# Substitutions in a minibinder against UPF0310 protein MTUNDRAET4_1527

The target is UPF0310 protein MTUNDRAET4_1527 from Hyphomicrobiales.

Target sequence: MTRYWIGVASRDHVKAAETGGFCQFCHGREARVRKLSAGDGVVYYSPRERMGEGALIRAFTAIGRVRPGTACHAEQSGCFHPWRRDIDYQPTKEAPITPLLGQLSFSRENQNWGWLMRQGFFEITQADFDTIAIAMEYRFPSQQSINSQTNGAIPTEIG

Starting binder: DMYHYTFKDMLDEFGDDKEALANNLRRVYNIIKATDPDDDDYDELWEIYQDMKSFFEKYFEENQ

In silico complex, binder last:
């Protein structure tokens, strides 16, 4: 059964992770990274441009699917005991959280939802992931396959 | 602050409403009490609770 997750990091960290094709857990959070299975949905929330400074962002800034493989321990560099899992990110627009707060199950009856973000990574429902994904204009796998009716022949490159 | 969602982020998003923050602290505590101690999340929830409680006490005691 596919599971869905929010990760929390400043926008600069999210963009570095997106470029690198991974999600990262610091401070010995191996047990959390081991819960990820191939195909799981991951979306990042960014409160701010940089950790503890810079412009407020308050938006979902990256979204993707967990790739096949396993977690790996990365070198400690600016992050204590980092663990990584490869993510197949999809280029999307960023989506502010504020218009979504009345729809998301973790916030619509819980006005102080930000303390949940302190966890850094937590499980959400598929409905919540879909709400966020739609706002980010994420292309769902079924939508990606709906109009794929090419014949089996692959065109030869014309030089 | 070792968490990517910092206390600065929290204050900027939610303000420093003492009653709201106290109610949230109680909520986290109740979640912990309903969590199986062998659950992978138990220790993390407890760390978050202690972190939130420490911040709450320091911030509001220093601003008397």
């Amino acid at each position: 059964m596919t599971r869905y997750w929010i990760g929390v990091a400043s926008r600069d960290h999210v963009k570095a992770a997106e470029t690198g094709g991974f999600c990262q857990f610091c401070h010995g959070r191996e047990a959390r990274v081991r819960k990820l299975s191939a195909g799981d949905g991951v979306v990042y929330y960014s409160p701010r441009e940089r950790m503890g400074e810079g412009a407020l962002i308050r938006a979902f800034t990256a979204i993707g699917r967990v790739r096949p493989g396993t977690a790996c321990h990365a070198e400690q560099s600016g992050c204590f005991h980092p663990w990584r899992r490869d993510i197949d990110y999809q280029p999307t627009k960023e989506a502010p959280i504020t218009p979504l707060l009345g729809q998301l199950s973790f916030s619509r009856e819980n006005q102080n939802w930000g303390w949940l973000m302190r966890q850094g990574f937590f499980e959400i429902t598929q409905a919540d992931f879909d709400t966020i994904a739609i706002a980010m204009e994420y292309r769902f796998p079924s939508q990606q396959s709906i109009n794929s009716q090419t014949n089996g022949a692959i065109p030869t490159e014309i030089g | 602050d070792m968490y990517h969602y910092t206390f600065k982020d929290m204050l900027d998003e939610f303000g420093d409403d003492k009653e709201a923050l106290a109610n949230n602290l109680r909520r986290v505590y109740n979640i912990i009490k309903a969590t199986d101690p062998d659950d992978d999340d138990y220790d993390e929830l407890w760390e978050i609770y202690q972190d939130m409680k420490s911040f709450f006490e320091k911030y509001f005691e220093e601003n008397q």

All structures and outcomes here are computed predictions, not laboratory measurements.

## 1. p.Gly15Asp + p.Glu44Asp

Binder Gly15, in a loop, has no stable target contact; Glu44, in helix 3, packs against and ion-pairs with target Arg32. After these substitutions, the binder is predicted to gain affinity, and it becomes the baseline.

Asp44 keeps the salt bridge, Asp15 stays unengaged, and binder Met10 and Asn24 now reach target Gly114. The local contacts do not explain the gain.

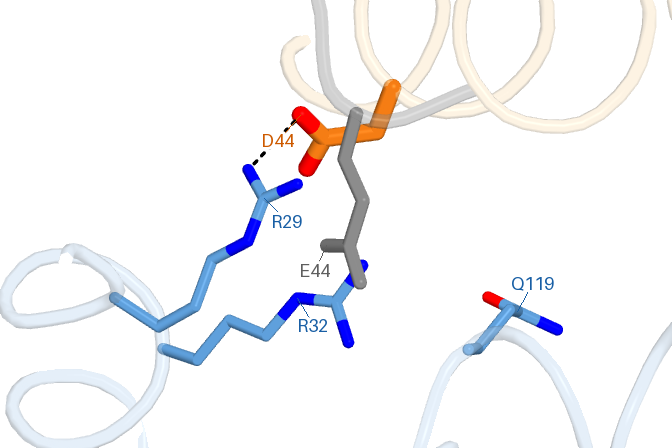
Binder p.Glu44Asp (old side chain gray, new orange) with target Arg29, Arg32 and Gln119 (blue). These views use one predicted model apiece and draw its polar contacts as dashes; the discussion ignores those that don't recur across predictions.

## 2. p.Phe14Leu + p.Arg27Lys

Binder Phe14, in helix 1, rests on target Trp113 and Gly114; binder Arg27, in helix 2, lies against target Asn110, Asn112 and Trp115. All told, this variant is predicted to bind far more weakly than the baseline.

Leu14 merely grazes the target, and Lys27 makes only a hydrogen bond to target Asn110. Both smaller side chains probably cover this surface less well.

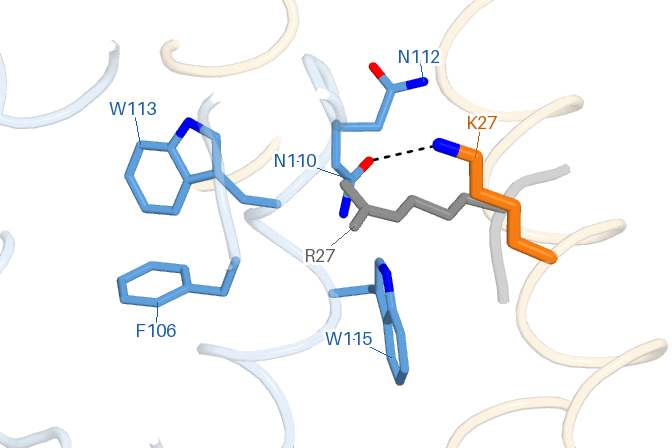
Binder p.Arg27Lys with target Phe106, Asn110, Asn112, Trp113 and Trp115.

## 3. p.His4Glu + p.Val28Ala

Binder His4, in the N-terminal loop, touches target Ala9, His13 and Cys26; binder Val28, in helix 2, meets target Trp115. The pair is a predicted gain for binding and is carried forward.

Glu4 hydrogen-bonds to target His13 and the Ser10 backbone. Ala28 still touches target Trp115, now joined by binder Ile48 and Tyr49, so a smaller side chain may let the helices close around the indole. Either substitution could be responsible.

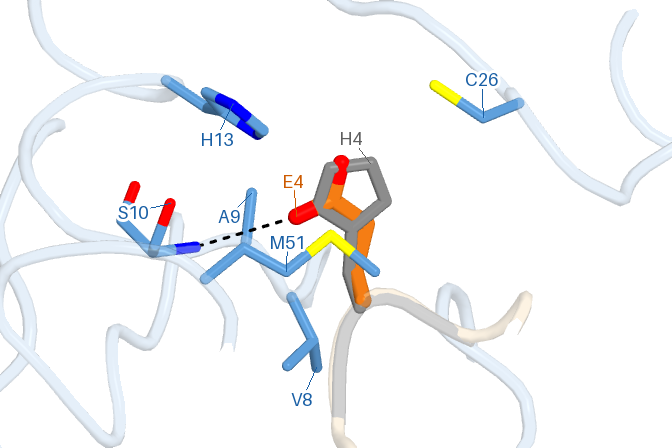
Binder p.His4Glu with target Ala9, Ser10, His13 and Cys26.

## 4. p.Tyr3Phe + p.Asn23Gln + p.Glu47Gln + p.Ile48Leu

Binder Tyr3 contacts target His27 and Arg118, and binder Asn23 meets target Asn112. In helix 3, Glu47 brushes target His27, while Ile48 lies against target Trp115 and Arg118. The computed verdict is a loss, and the baseline stands.

Phe3 keeps its partners, both glutamines make little or no contact, and Leu48 trades target Arg118 for Gln119. Binder Arg27 loses its hydrogen bonds to the target backbone, a possible indirect cause.

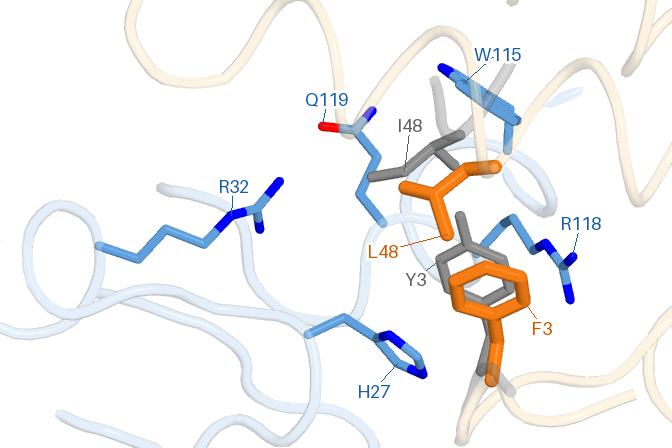
Binder p.Ile48Leu + p.Tyr3Phe with target His27, Trp115, Arg118 and Gln119.

## 5. p.Asn23Ser + p.Ile48Leu

Binder Asn23 touches target Asn112, and binder Ile48 touches target Trp115 and Arg118. Against this target, the pair is predicted to be unfavorable and is dropped.

Ser23 hydrogen-bonds to target Asn112, and Leu48 adds target Gln119. Meanwhile binder Arg27 leaves target Asn110, and binder Asp39 loses its salt bridge to target Lys35, which may outweigh the additions.

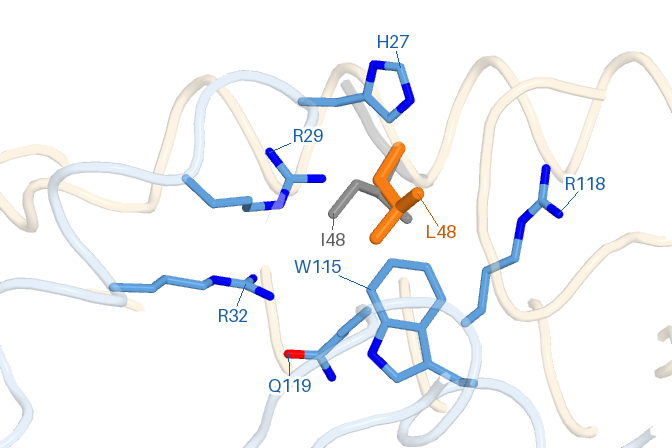
Binder p.Ile48Leu with target Trp115, Arg118 and Gln119.

## 6. p.Tyr5Arg + p.Leu45Phe

Binder Tyr5 nestles among target Val8, Pro47, Gly114, Met117 and Arg118, with a backbone hydrogen bond to the last. Binder Leu45, in helix 3, touches target Gln119. Under these substitutions, predicted binding is far worse than the baseline's.

The variant cannot be placed reliably, so its contacts are unknown. Putting a charge into Tyr5's largely nonpolar pocket is a likely cause, though Phe45 may contribute.

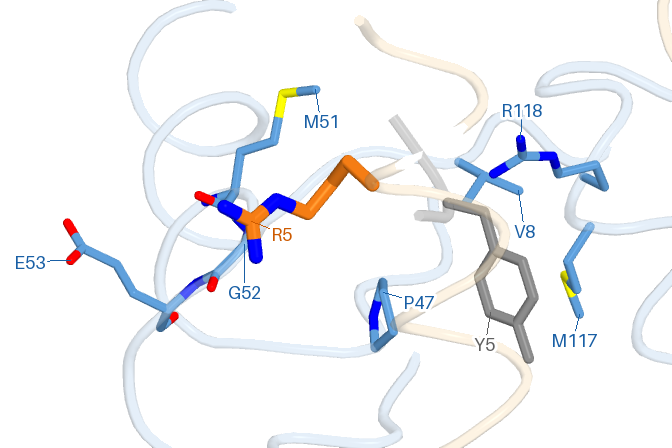
Binder p.Tyr5Arg, overlaid on the baseline pose, with target Val8, Pro47, Met117 and Arg118.

## 7. p.Asp12Glu + p.Ala28Val

Binder Asp12, in helix 1, ion-pairs with target Arg48 and touches Leu56; binder Ala28 meets target Trp115. After these substitutions, the binder is expected to lose affinity relative to the baseline.

The longer Glu12 switches to target Arg58. Val28 still meets the indole, but binder Arg27 loses its hydrogen bonds to the target backbone. Either the redirected charge or the added bulk may be costly.

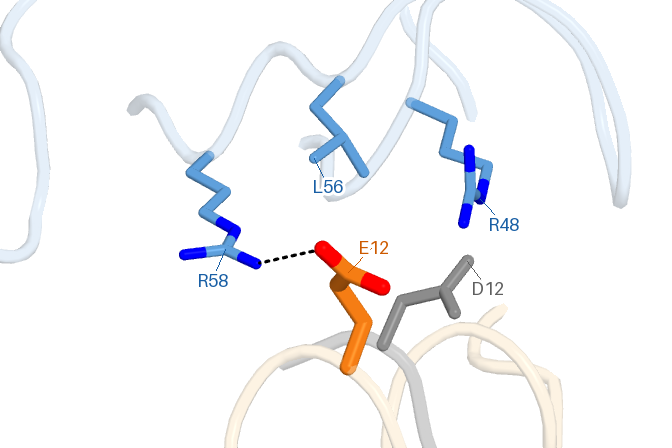
Binder p.Asp12Glu with target Arg48, Leu56 and Arg58.

## 8. p.Tyr3Glu + p.Met10Lys + p.Asn23Ser + p.Ile31Gln

Binder Tyr3 rests on target His27 and Arg118. Binder Met10 and Asn23 touch target Gly114 and Asn112 respectively, and binder Ile31 skims target Trp115 and Leu116. All told, the variant is predicted to bind far more weakly and is discarded.

No dependable pose emerges. Replacing two packing residues, Tyr3 and Met10, with charged ones plausibly does the damage, but neither is tested alone.

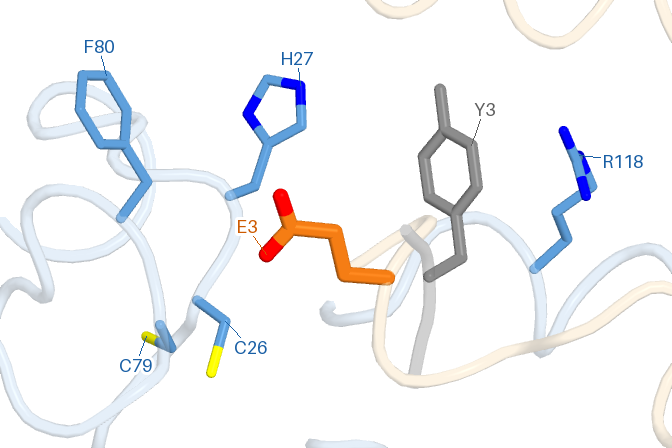
Binder p.Tyr3Glu with target Cys26, His27, Cys79, Phe80 and Arg118.

## 9. p.Glu4His + p.Glu13Asp + p.Arg27Tyr + p.Ile48Leu

Binder Glu4 hydrogen-bonds to target Ser10 and His13; binder Glu13 engages target Tyr45, Arg58 and Trp113. Binder Arg27 contacts target Phe106, Asn110 and Asn112, and binder Ile48 meets target Trp115 and Arg118. The combination is a predicted gain for binding and becomes the baseline.

His4 retains the Ser10 bond and adds target Met51, while Asp13 keeps the same partners. Tyr27 lies against target Asn112 and Trp115, and Leu48 adds a backbone hydrogen bond to target Arg118. Aromatic packing may replace Arg27's hydrogen bonds. Leu48 also appears in variants 4 and 5, both losses, so its own value is uncertain.

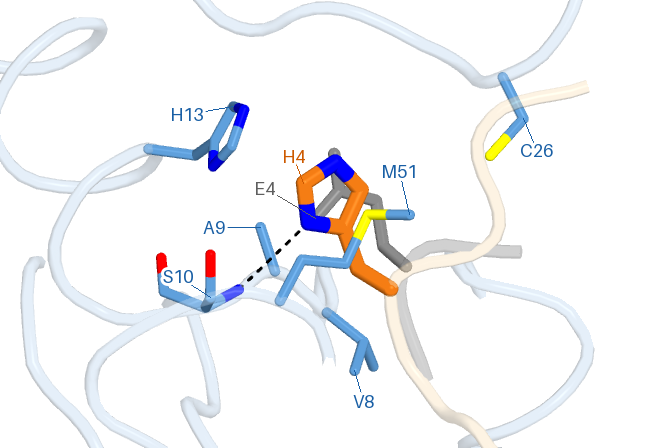
Binder p.Glu4His with target Ala9, Ser10, His13 and Met51.

## 10. p.Ala28Val + p.Leu48Met

Binder Ala28 and Leu48 both touch target Trp115, and Leu48 also engages target Arg118. The computed verdict is a large loss against the baseline.

Both replacements still reach the indole, but Met48 lacks the backbone bond to Arg118, and binder Asn24 loses its bond to target Gln111. As in variant 7, valine may crowd Trp115.

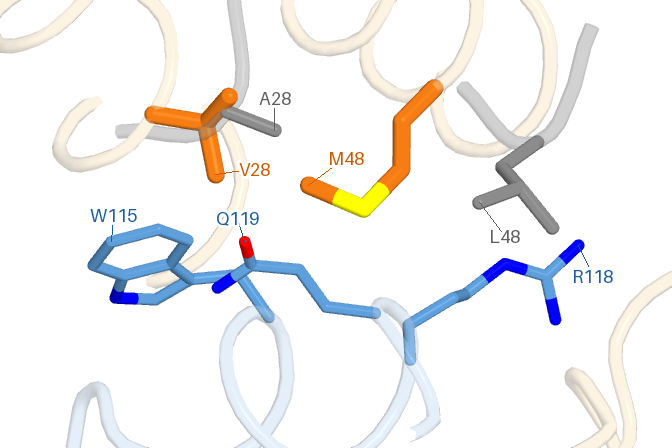
Binder p.Leu48Met + p.Ala28Val with target Trp115, Arg118 and Gln119.

## 11. p.Phe14Tyr + p.Tyr27Ser + p.Leu45Asn + p.Tyr49Trp

Binder Phe14 covers target Gln111, Trp113 and Gly114. Binder Tyr27 and Tyr49 contact target Trp115, and binder Leu45 touches target Gln119. Against this target, the set is predicted to be strongly unfavorable and is dropped.

Tyr14 gains hydrogen bonds to the target backbone and Asn45 reaches Trp115, but Ser27 leaves that indole and Trp49 only grazes it. Lost aromatic packing probably outweighs the new polar contacts.

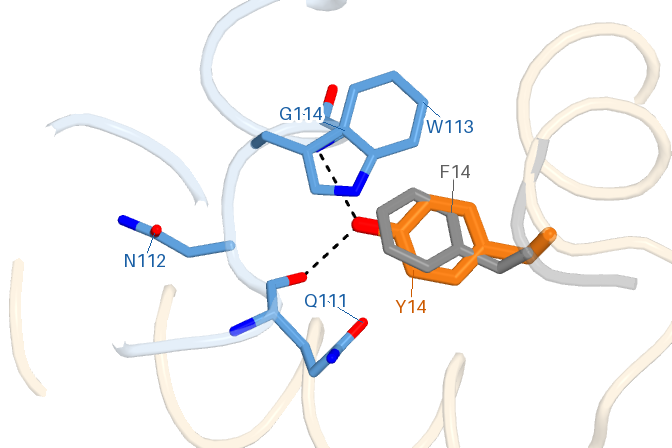
Binder p.Phe14Tyr with target Gln111, Asn112, Trp113 and Gly114.

## 12. p.Asp1Ser + p.Ile31Gln

Binder Asp1 brushes target Cys26, and binder Ile31 has no lasting target contact. Under these substitutions, predicted binding is essentially unaffected, and the baseline is kept.

Ser1 grazes target His27, and Gln31 remains unengaged. Both positions appear peripheral, suggesting that Gln31 is not the main problem in variant 8.

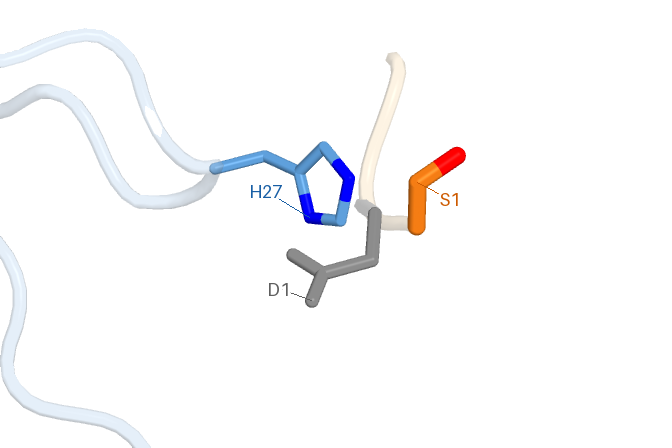
Binder p.Asp1Ser with target His27.

## 13. p.Tyr5Glu + p.Asp15Glu

Binder Tyr5 fills the pocket around target Val8, Pro47 and Met117; binder Asp15 by now ion-pairs with target Arg58. After these substitutions, the binder is predicted to show a large loss in affinity relative to the baseline.

Glu5 abandons the pocket for target Gly52, and Glu15 makes no salt bridge. As in variant 6, the pocket seems ill-suited to a charged residue.

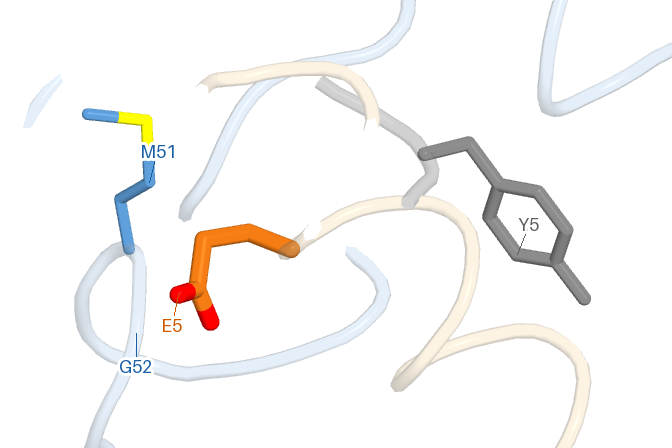
Binder p.Tyr5Glu, the baseline overlaid on the new pose, with target Met51 and Gly52.

## 14. p.Met2Gly + p.Phe55Lys

Binder Met2 skims target Cys26, while binder Phe55, in helix 3, has no persistent target contact. All told, the variant is predicted to bind about as well as the baseline, which stays.

Gly2 still skims Cys26, and Lys55 finds no partner. As in variant 12, binder Leu48 loses its backbone bond without evident cost, so that bond alone is unlikely to explain variants 9 and 10.

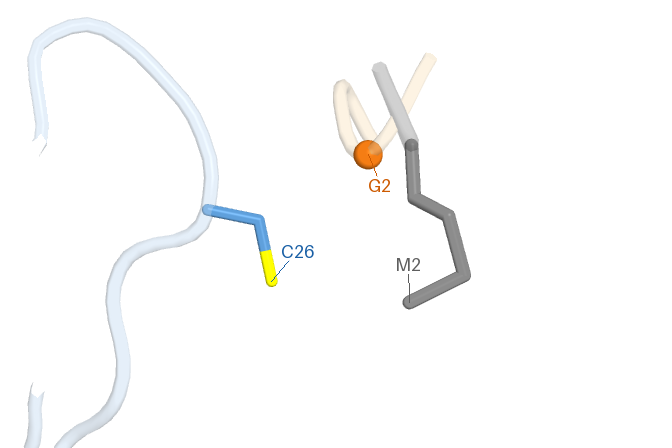
Binder p.Met2Gly with target Cys26.

## 15. p.Tyr27Phe + p.Asp44Ser + p.Leu45Trp + p.Asp51Thr

Binder Tyr27 lies against target Asn112 and Trp115, and binder Leu45 against target Gln119. Binder Asp44 and Asp51 ion-pair with target Arg29 and Arg118 respectively. The set is a large predicted loss for binding and is discarded.

Phe27 adds target Leu116 and Trp45 moves to target Trp115, but Ser44 and Thr51 disengage. The new packing probably cannot compensate for removing acids from an arginine-rich interface.

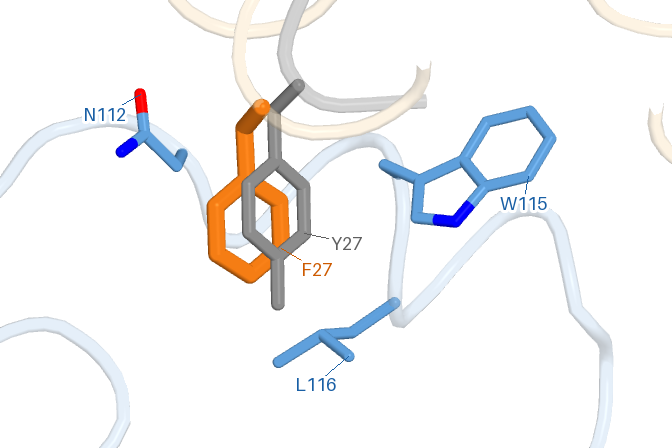
Binder p.Tyr27Phe with target Asn112, Trp115 and Leu116.

## 16. p.Met10Leu + p.Asp40Gly

Binder Met10 rests on target Gly114. Binder Asp40, in a loop, touches target Ala31 and makes a backbone hydrogen bond to target Arg29. The computed verdict is a loss, and the baseline stands.

Leu10 still meets Gly114, whereas Gly40 loses contact. A looser, less acidic loop may be responsible, although leucine's branching could also matter.

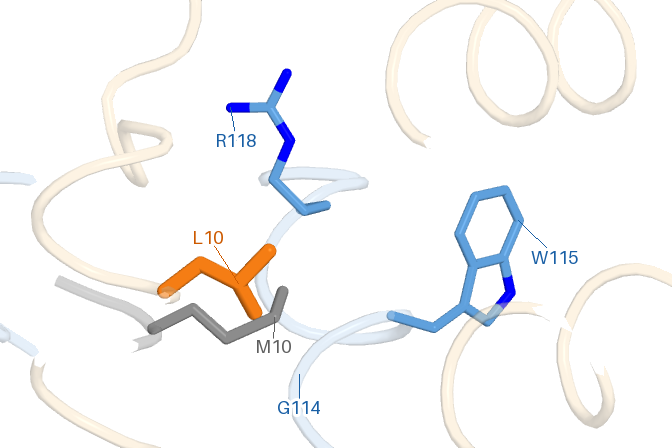
Binder p.Met10Leu with target Gly114, Trp115 and Arg118.

## The resulting design

The best design is variant 9: DMYHYTFKDMLDDFDDDKEALANNLRYAYNIIKATDPDDDDYDDLWELYQDMKSFFEKYFEENQ

It carries p.Glu13Asp + p.Gly15Asp + p.Arg27Tyr + p.Val28Ala + p.Glu44Asp + p.Ile48Leu, with His4 restored. Its interface is confidently modelled, and it is predicted to bind far better than the starting binder.

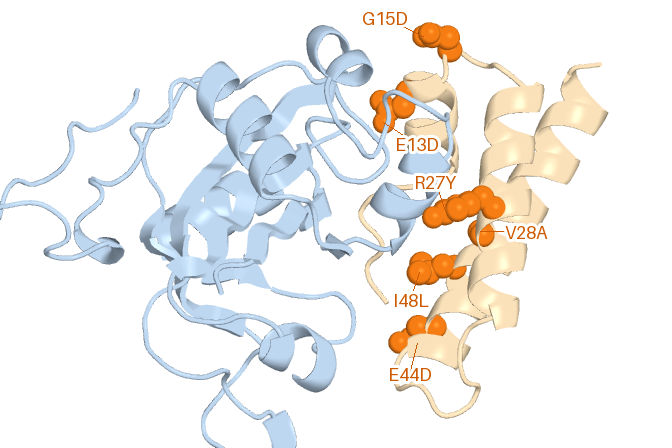
The whole final complex, target pale blue and binder pale orange, with side chains that differ from the start as orange spheres.

## What the target wants

Every variant combines substitutions, so preferences at single positions are inferences.

The predictions favor binder Tyr5 in the pocket formed by target Val8, Pro47, Gly114, Met117 and Arg118, and binder Phe14 over target Trp113. They favor surrounding target Trp115 with binder Tyr27, Tyr49, a small Ala28 and leucine or isoleucine at 48, while binder Asn24 hydrogen-bonds to the nearby target backbone. Histidine or glutamate at binder position 4 can bond to target Ser10.

They also favor acids facing the target's arginines: binder Asp9 and Asp12 at Arg48, Asp13 and Asp15 at Arg58, Asp41 and Asp44 at the Arg29–Arg32 patch, and Asp51 at Arg118.

Binder positions 1, 2, 31 and 55 appear tolerant. The predictions disfavor variants that put a charge at 5, shrink 14 or 27, enlarge 28, lengthen the acids at 12 or 15, or remove those at 40, 44 and 51.